# Design review: a nanobody against an Asp23/Gls24 family stress response protein

The site considered here is a chemical mixture. On the target's helices, a tryptophan, prolines, leucines and valines offer greasy surface, but glutamines, a serine and a threonine sit among them, and an arginine adds a positive charge. A binder has to cover the nonpolar patches without stranding the polar groups, and each of its side chains has to suit its own small neighborhood.

The target is an Asp23/Gls24 family envelope stress response protein from Marmoricola endophyticus, possibly only one domain of it. The binder is a nanobody, a single antibody domain that makes contact mainly through three loops, CDR1, CDR2 and CDR3. Its residues are numbered sequentially along the chain shown, not by an antibody scheme.

Every structure and every verdict on binding below was computed, and none was measured in a laboratory.

Target sequence: MAFRVHGVKETGPSYCRHVEGEALRRAVDAAMVPMVASLGGAGVLDAHWLPDRAGEPVVWLRVRTEIQRVELQAQAWLLPQVQVLLTRLSVPYAVIARLRLEVTSVEAEDDLLNG

Starting nanobody: EVQLVESGGGLVQAGDSLRLSCTASGRTSNIFAMAWFRQAPGKEREFVSVIFRNGGYTDYADSVRGRFSISADSAKNTVYLQMNSLKPEDTAVYYCAVVRLNDDGSPRVNGDLFHWGQGTQVTVSS

Structure prediction before any mutation:
Amino acid sequence: MAFRVHGVKETGPSYCRHVEGEALRRAVDAAMVPMVASLGGAGVLDAHWLPDRAGEPVVWLRVRTEIQRVELQAQAWLLPQVQVLLTRLSVPYAVIARLRLEVTSVEAEDDLLNG
Amino acid sequence: EVQLVESGGGLVQAGDSLRLSCTASGRTSNIFAMAWFRQAPGKEREFVSVIFRNGGYTDYADSVRGRFSISADSAKNTVYLQMNSLKPEDTAVYYCAVVRLNDDGSPRVNGDLFHWGQGTQVTVSS
């Protein structure tokens, strides 16, 4: 579900208004650049904003090693930092408050693909 | 709770500089980040700049990058926004905001990520 749909009158089944959804997705993806810049010292290589199957917002941060993932995922400041950086794009506060954060590693992804 | 007092706003001409200050008092121990937002008449409040206590990282909205600079004086519980090369489109009420963590380190819920100051008016005339 596109986050831009707040304020849109819903007249049918759940939908993603393709043009508004893409514009919102592109705007939120632009916030991923400063997110990587902010978190690069902690080892973050890239970040993605993807809704889950229920349409709830999830940010995925990707690091190189499992050690980095474990260390980063333990940091209580991580979620608030992501939330603050997302305010750059006037993302609705209710969406930011529901945000889930996931950390993954290249190492774990490679093990999954090759094991 | 935490109280925020902004100062330094005013009327200036395009090209001028201003320095805004925001002083935090009261419950300041769990402040994780301090930020500036602004709101022009008829527009939504928009992000301007942030400084994180962890690591001192700073960030800026693209519209002000290179012209504005955020800094902090932790001895005074104060954050500053140095605004250079001001343009008429910078005209807005500027709000100081803080992000506080709960005692267990979790973020606050129910949409109260920021605690807001009262705002200070900046008006840039051509």

The starting nanobody had no confidently modelled placement on the target, so its contacts could not be read. It served as the first working design, and each later design was compared with the working design of the moment.

1. The first design carried Gly105Gln, in CDR3. Glycine has no side chain, and with the binder not reliably placed, nothing could be said about what this position touched. Binding of the nanobody to the target, given Gly105Gln, was predicted to drop, and the working design stayed as it was. The glutamine variant had no trustworthy placement either, so the contacts do not explain the result.

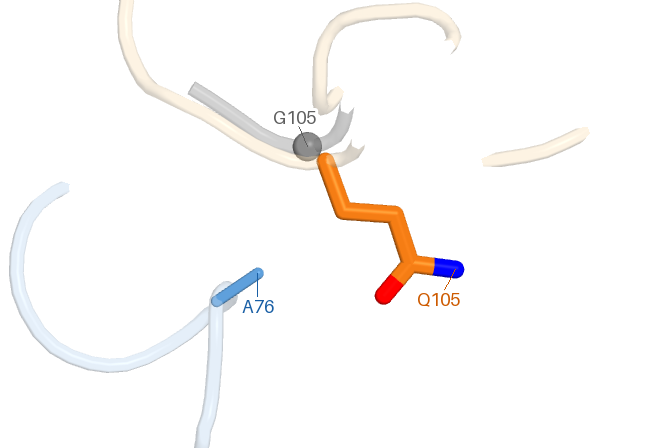
Close-up of Gly105Gln, with the old side chain in gray, the new one in orange and the target's Ala76 in blue. In every panel, a dashed line is a polar contact in that particular model; the text goes by what most predictions agree on, which may be fewer bonds.

2. Next came Pro107Ile, also in CDR3. The contacts of Pro107 were unknown, for the same lack of a reliable placement. The Pro107Ile variant was built from the working design, and toward the target it was the stronger binder by prediction, so it became the new working design. Ile107 was modelled against the target's Pro80 and Gln83. A likely reason is that isoleucine brings a larger, flexible hydrocarbon side chain to a partly greasy spot.

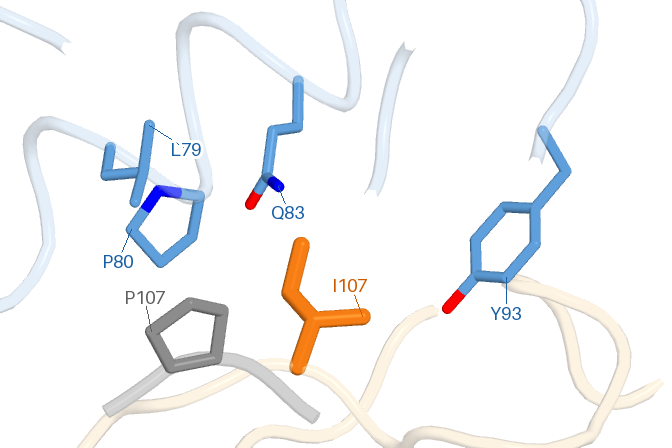
Close-up of Pro107Ile beside the target's Leu79, Pro80, Gln83 and Tyr93.

3. The third design carried Tyr57Met, in CDR2. The tyrosine side chain had hydrogen-bonded to the backbone of the target's Pro34 and rested against Ala37 and Ser38. Carrying Tyr57Met, the nanobody was probably a stronger binder than the working design, and the swap was kept. Met57 gave up the hydrogen bond and lay against the target's Ser38 and Gln81 instead. Methionine is flexible and nonpolar, which may have let it settle on this surface well enough to make up for the lost bond.

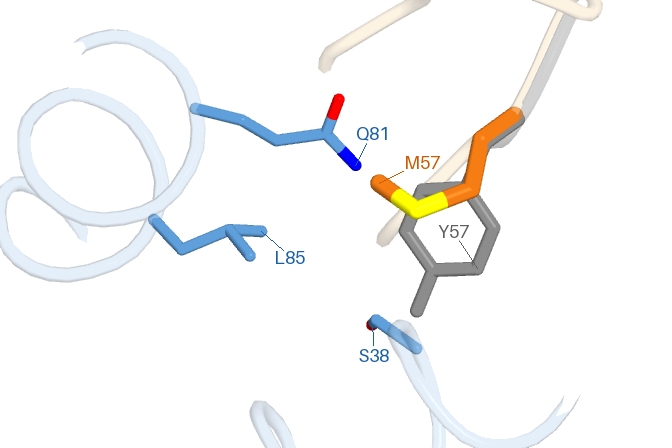
Close-up of Tyr57Met, with the old binder laid onto the new pose, near the target's Ser38, Gln81 and Leu85.

4. Asn54Ser changed another CDR2 residue. In the working design, Asn54 lay against the target's Trp77. Per the model, Asn54Ser probably lowered affinity for the target, and by a large margin, so the asparagine stayed. The serine variant had no reliable placement, which leaves its contacts unknown. One plausible reason is size: serine is shorter than asparagine and has less surface to set against a broad tryptophan.

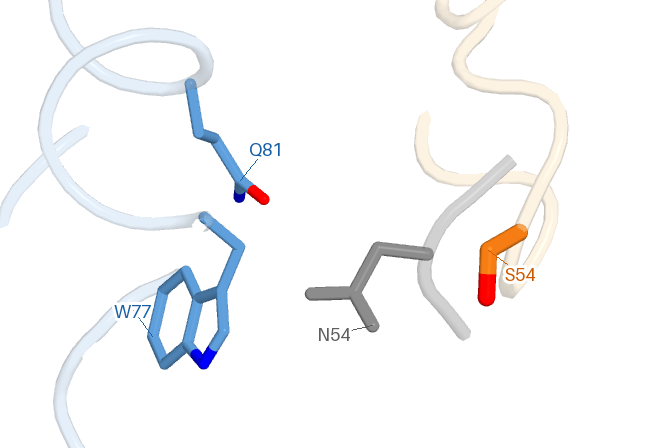
Close-up of Asn54Ser near the target's Trp77 and Gln81.

5. Phe52Ser was also in CDR2. Phe52 had covered the target's Gln81, Val84 and Leu85, a largely nonpolar stretch of helix. It seems from the prediction that the Phe52Ser variant bound the target far less strongly than the working design, which was left unchanged. No confident placement came with the serine. The swap replaced a large aromatic ring with a small polar group, and the loss of that greasy surface probably explains much of the decline.

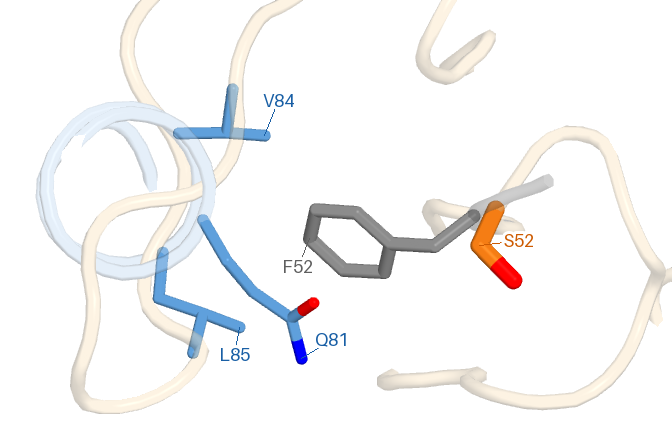
Close-up of Phe52Ser, with the variant laid onto the earlier design's pose, near the target's Gln81, Val84 and Leu85.

6. Asp59Asn tested charge at the end of CDR2. Asp59 had formed a salt bridge with the target's Arg88 and also touched Leu85. Binding to the target, given Asp59Asn, was predicted to drop steeply, and the aspartate was retained. The variant could not be placed with confidence. Asparagine is nearly the same size as aspartate but carries no charge, so the missing attraction to Arg88 is the likeliest cause.

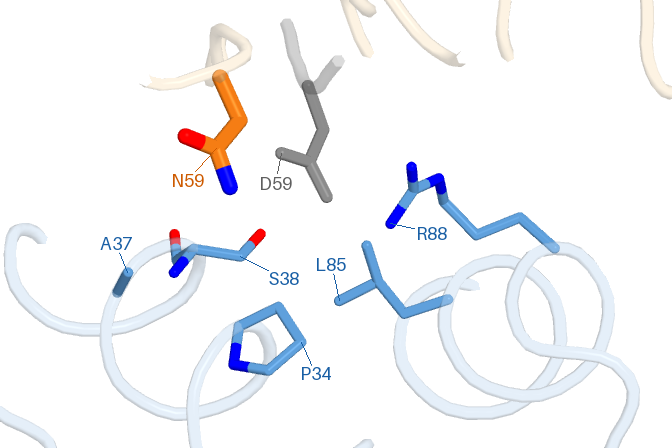
Close-up of Asp59Asn near the target's Pro34, Ala37, Ser38, Leu85 and Arg88.

7. Phe32Tyr moved to CDR1. Phe32 had packed against the target's Trp77, Pro80 and Gln81. The Phe32Tyr variant was built from the working design, and toward the target it was predicted to be much the weaker binder, so the phenylalanine remained. No dependable placement was found for the tyrosine version. The two residues differ by a single hydroxyl, which suggests that this mostly nonpolar spot has little tolerance for an added polar group.

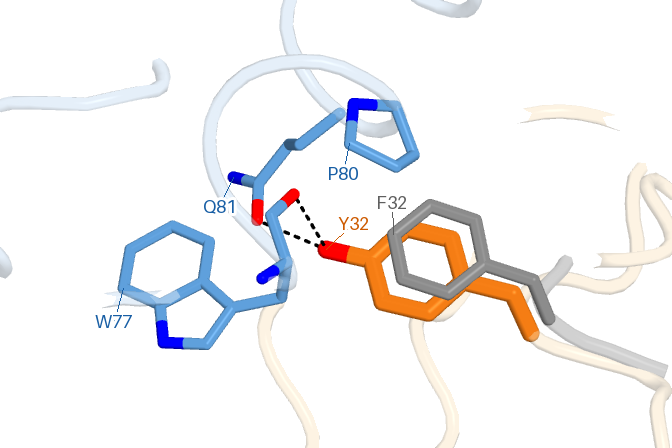
Close-up of Phe32Tyr near the target's Trp77, Pro80 and Gln81.

8. Gly55Asn returned to CDR2. Gly55 had made no lasting contact with the target. Carrying Gly55Asn, the nanobody was probably a stronger binder than the working design, and the asparagine was carried forward. Asn55 was modelled in a hydrogen bond with the target's Gln81. Both side chains are polar and able to pair, so the new bond is a reasonable explanation for the gain.

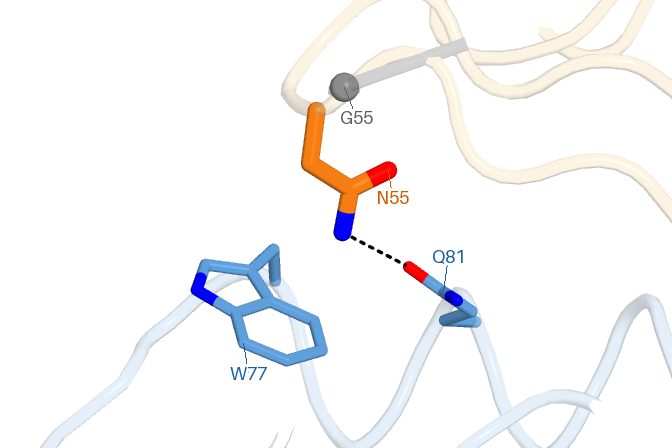
Close-up of Gly55Asn near the target's Trp77 and Gln81.

9. Two CDR3 swaps arrived together, Val109Phe + Phe114Tyr. Val109 had made no steady contact with the target, while Phe114 had rested on its Thr87. Per the model, the pair probably boosted affinity for the target, and both swaps joined the working design. Phe109 now packed against the target's Tyr93, Ala94 and Ala97. Tyr114 kept its contact with Thr87, added a hydrogen bond to it, and also reached Tyr93. Added aromatic surface and a polar contact may both have helped, but the two swaps were never tested apart, so the gain cannot be divided between them.

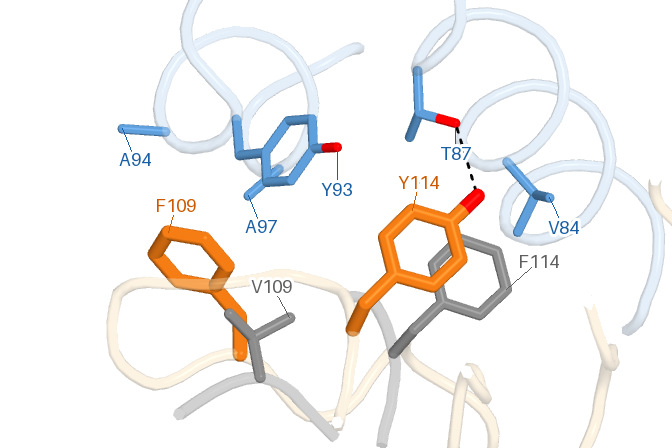
Close-up of Val109Phe + Phe114Tyr near the target's Val84, Thr87, Tyr93, Ala94 and Ala97.

10. Phe32Val came back to CDR1. By now Phe32 touched the target's Val84 as well as Trp77, Pro80 and Gln81. It seems from the prediction that the Phe32Val variant bound the target far less strongly than the working design, so Phe32 stayed in place. The valine version had no confident placement. Valine is nonpolar but much smaller and not aromatic, so it probably could not cover the same surface.

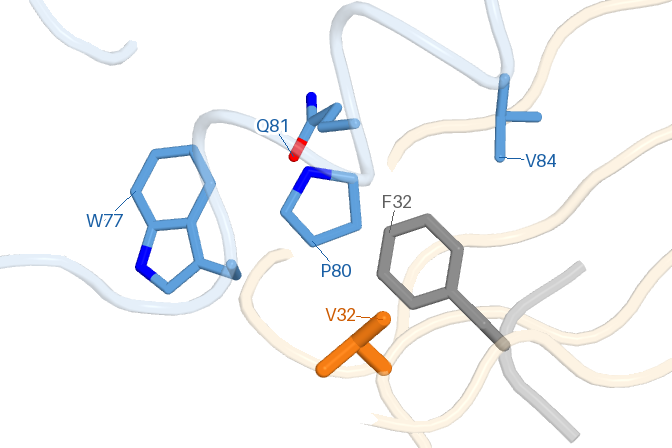
Close-up of Phe32Val near the target's Trp77, Pro80, Gln81 and Val84.

11. Asn55Arg revisited the CDR2 position that had gained an asparagine. Asn55 was hydrogen-bonded to the target's Gln81. Binding to the target, given Asn55Arg, was predicted to drop, and Asn55 was kept. Arg55 made only slight contact with the target's Trp77, the hydrogen bond to Gln81 was gone, the binder shifted in its placement, and Met57 came away from Ser38. Losing the polar pairing with Gln81 is the simplest explanation, with arginine's greater length perhaps adding to the disturbance.

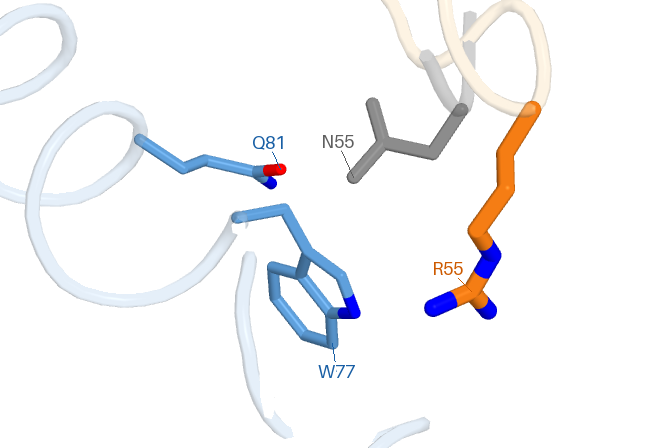
Close-up of Asn55Arg near the target's Trp77 and Gln81.

12. Arg53Trp + Ile107Leu combined a CDR2 swap with one in CDR3. Arg53 had no steady contact with the target, while Ile107 rested on Pro80 and Gln83. The double variant was built from the working design, and toward the target it was predicted to be much the weaker binder, so neither swap was carried forward. No reliable placement was available for either new side chain. The contacts therefore give no reason, and the result does not show which swap did the harm.

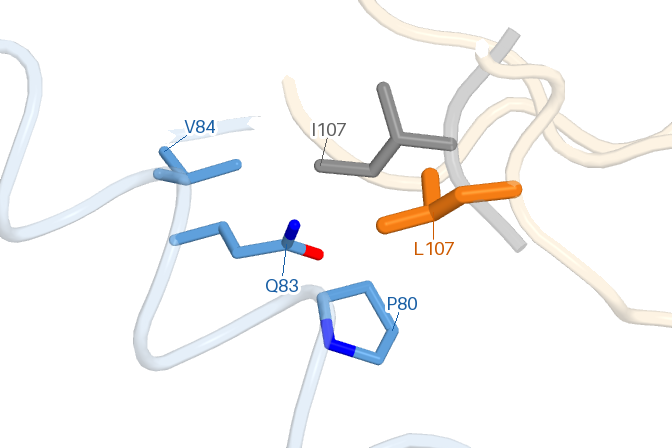
Close-up of Ile107Leu, with the variant laid onto the earlier design's pose, near the target's Pro80, Gln83 and Val84.

13. Ile107Trp changed the same CDR3 position by itself. Ile107 was still packed against the target's Pro80 and Gln83. Carrying Ile107Trp, the nanobody was probably a far weaker binder than the working design, which kept its isoleucine. The tryptophan version had no confident placement. Tryptophan is much bulkier and more rigid than isoleucine, so a poor fit in the space available is a fair inference.

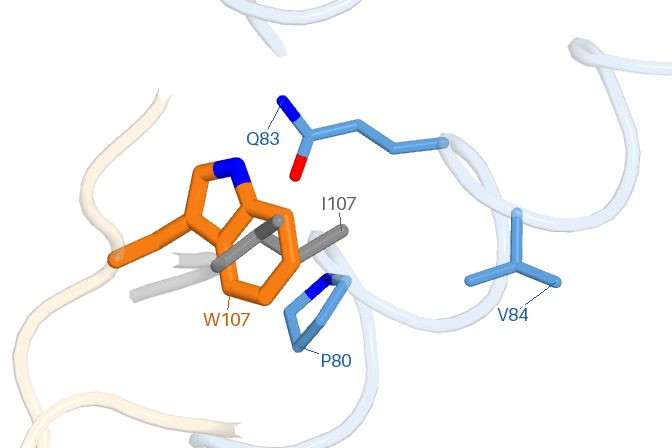
Close-up of Ile107Trp, with the variant laid onto the earlier design's pose, near the target's Pro80, Gln83 and Val84.

14. Asn54Pro + Ile107Leu paired CDR2 with CDR3. Asn54 now made only marginal contact with the target's Trp77 and Gln81, and Ile107 lay on Pro80 and Gln83. Per the model, the pair probably boosted affinity for the target, and both swaps entered the working design. Pro54 packed against Trp77, and Leu107 held Pro80 and Gln83 while adding Val84. The binder also shifted: Asn55 gained contact with Trp77, and Met57 moved from Ser38 to Gly41 and Ala42, while Phe109 left Ala97 and Asp112 left Tyr93. Better nonpolar contact at both positions is a plausible cause, though the swaps cannot be credited separately.

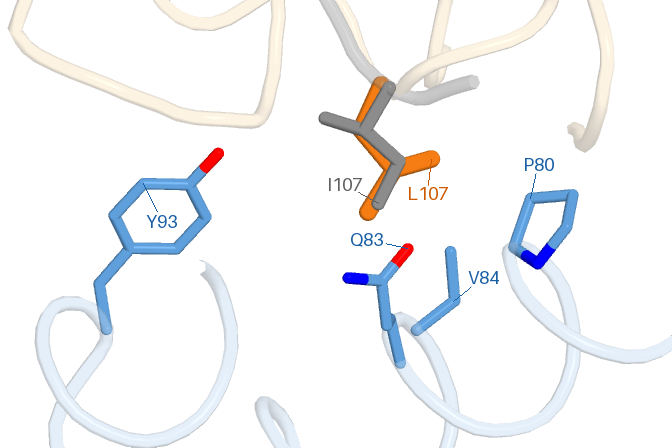
Close-up of Ile107Leu near the target's Pro80, Gln83, Val84 and Tyr93.

15. Leu107Tyr put an aromatic residue at the CDR3 position. Leu107 had covered the target's Pro80, Gln83 and Val84. It seems from the prediction that the Leu107Tyr variant bound the target far less strongly than the working design, so the leucine stayed. The tyrosine had no dependable placement. Its larger, rigid ring and polar hydroxyl probably suit this spot less well than a compact aliphatic chain.

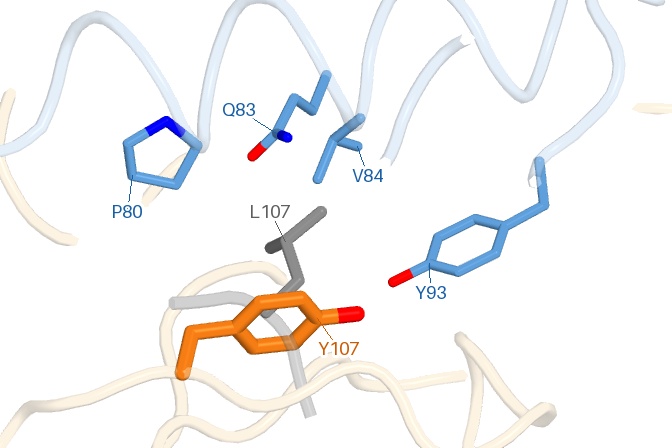
Close-up of Leu107Tyr, with the variant laid onto the earlier design's pose, near the target's Pro80, Gln83, Val84 and Tyr93.

16. Arg53Trp + Met57Phe made two changes in CDR2. Arg53 had no steady contact with the target, and Met57 rested on Gly41 and Ala42. Binding to the target, given both swaps, was predicted to drop, and the working design was unchanged. Trp53 still found no lasting contact. Phe57 touched more than methionine had, reaching Leu39 and Trp77 as well as Gly41 and Ala42. Asp59 gained a hydrogen bond to the target's Ser38, while the one from the backbone of Thr58 to Ser38 was lost. On balance these contacts do not explain the decline, and neither swap can be singled out.

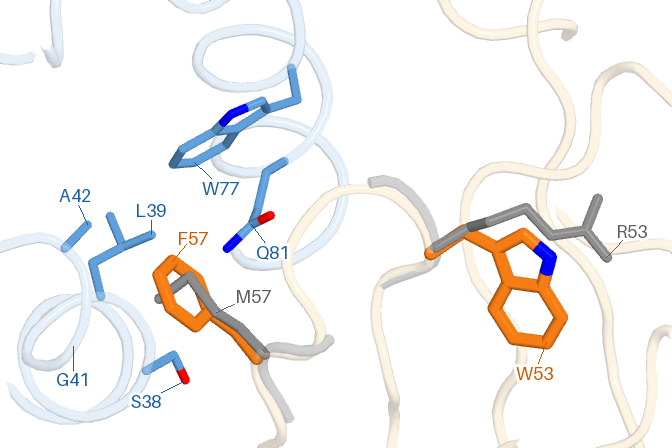
Close-up of Arg53Trp + Met57Phe near the target's Ser38, Leu39, Gly41, Ala42, Trp77 and Gln81.

17. Phe32Ile + Phe52Met replaced two aromatic residues, one in CDR1 and one in CDR2. Phe32 had packed on the target's Trp77, Pro80, Gln81 and Val84, and Phe52 on Gln81, Val84 and Leu85. The double variant was built from the working design, and toward the target it was predicted to be much the weaker binder, so both phenylalanines remained. Ile32 kept only Trp77 and Pro80, and Met52 lost Leu85. The placement shifted, bringing Ala33 onto Val84, Leu101 onto Pro80 and Phe109 onto Ala97, but Asn55 lost Trp77 and Met57 lost Gly41 and Ala42. The loss of aromatic surface probably mattered, though the two swaps cannot be separated.

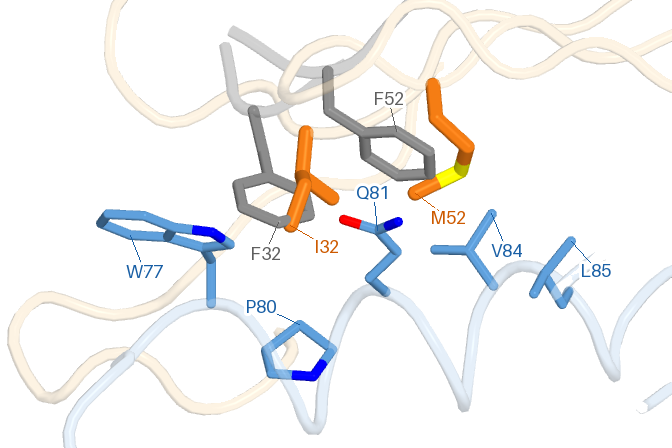
Close-up of Phe32Ile + Phe52Met near the target's Trp77, Pro80, Gln81, Val84 and Leu85.

The best design overall was the one that introduced Asn54Pro + Ile107Leu. Relative to the starting nanobody it carries Asn54Pro, Gly55Asn, Tyr57Met, Pro107Leu, Val109Phe and Phe114Tyr. It is predicted to bind far more strongly than the start, and its modelled interface is held with moderate confidence.

Final nanobody: EVQLVESGGGLVQAGDSLRLSCTASGRTSNIFAMAWFRQAPGKEREFVSVIFRPNGMTDYADSVRGRFSISADSAKNTVYLQMNSLKPEDTAVYYCAVVRLNDDGSLRFNGDLYHWGQGTQVTVSS

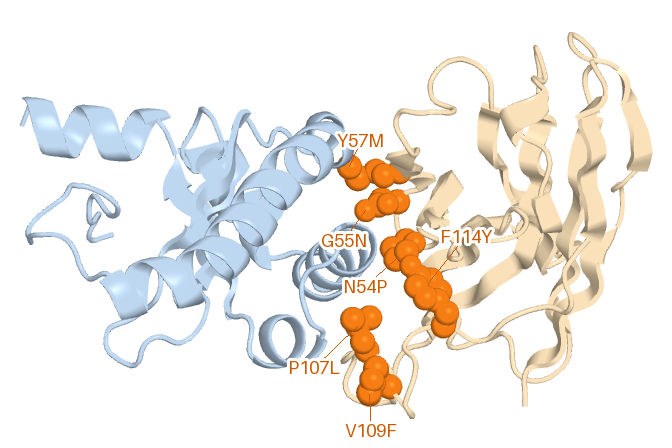
The whole final complex, with the target in pale blue, the binder in pale orange and the side chains that differ from the start shown as orange spheres.

What this target wants, as far as the predictions go, is an aromatic and aliphatic core with a few well-placed polar contacts. They favor phenylalanine at binder position 32, against the target's Trp77, Pro80, Gln81 and Val84: tyrosine and valine each fared far worse there, as did isoleucine when paired with another swap. Phenylalanine is also favored at 52, where serine was far worse and methionine failed as part of a pair. Position 59 calls for the negative charge of aspartate, facing the target's Arg88.

At position 107, a mid-sized aliphatic side chain is the safest choice. Isoleucine improved on proline, and leucine did well alongside Pro54, but tryptophan and tyrosine were both far worse. Position 54 needs enough surface to meet Trp77; serine fell short, and proline looked good in its pair. At 55, asparagine suits Gln81 better than glycine or arginine. Methionine is favored over tyrosine at 57, while phenylalanine there remains unresolved. Phe109 and Tyr114 are worth keeping together, since neither was tested alone.

The predictions advise against trimming the aromatic residues at 32 and 52, removing the charge at 59, or forcing a bulky ring into 107. Gln105 was also unfavorable, for no visible reason, and Trp53 appeared only in pairs that lost. One open question is the binder's Arg65, which sits near the target's Arg88 with the same charge and was never changed.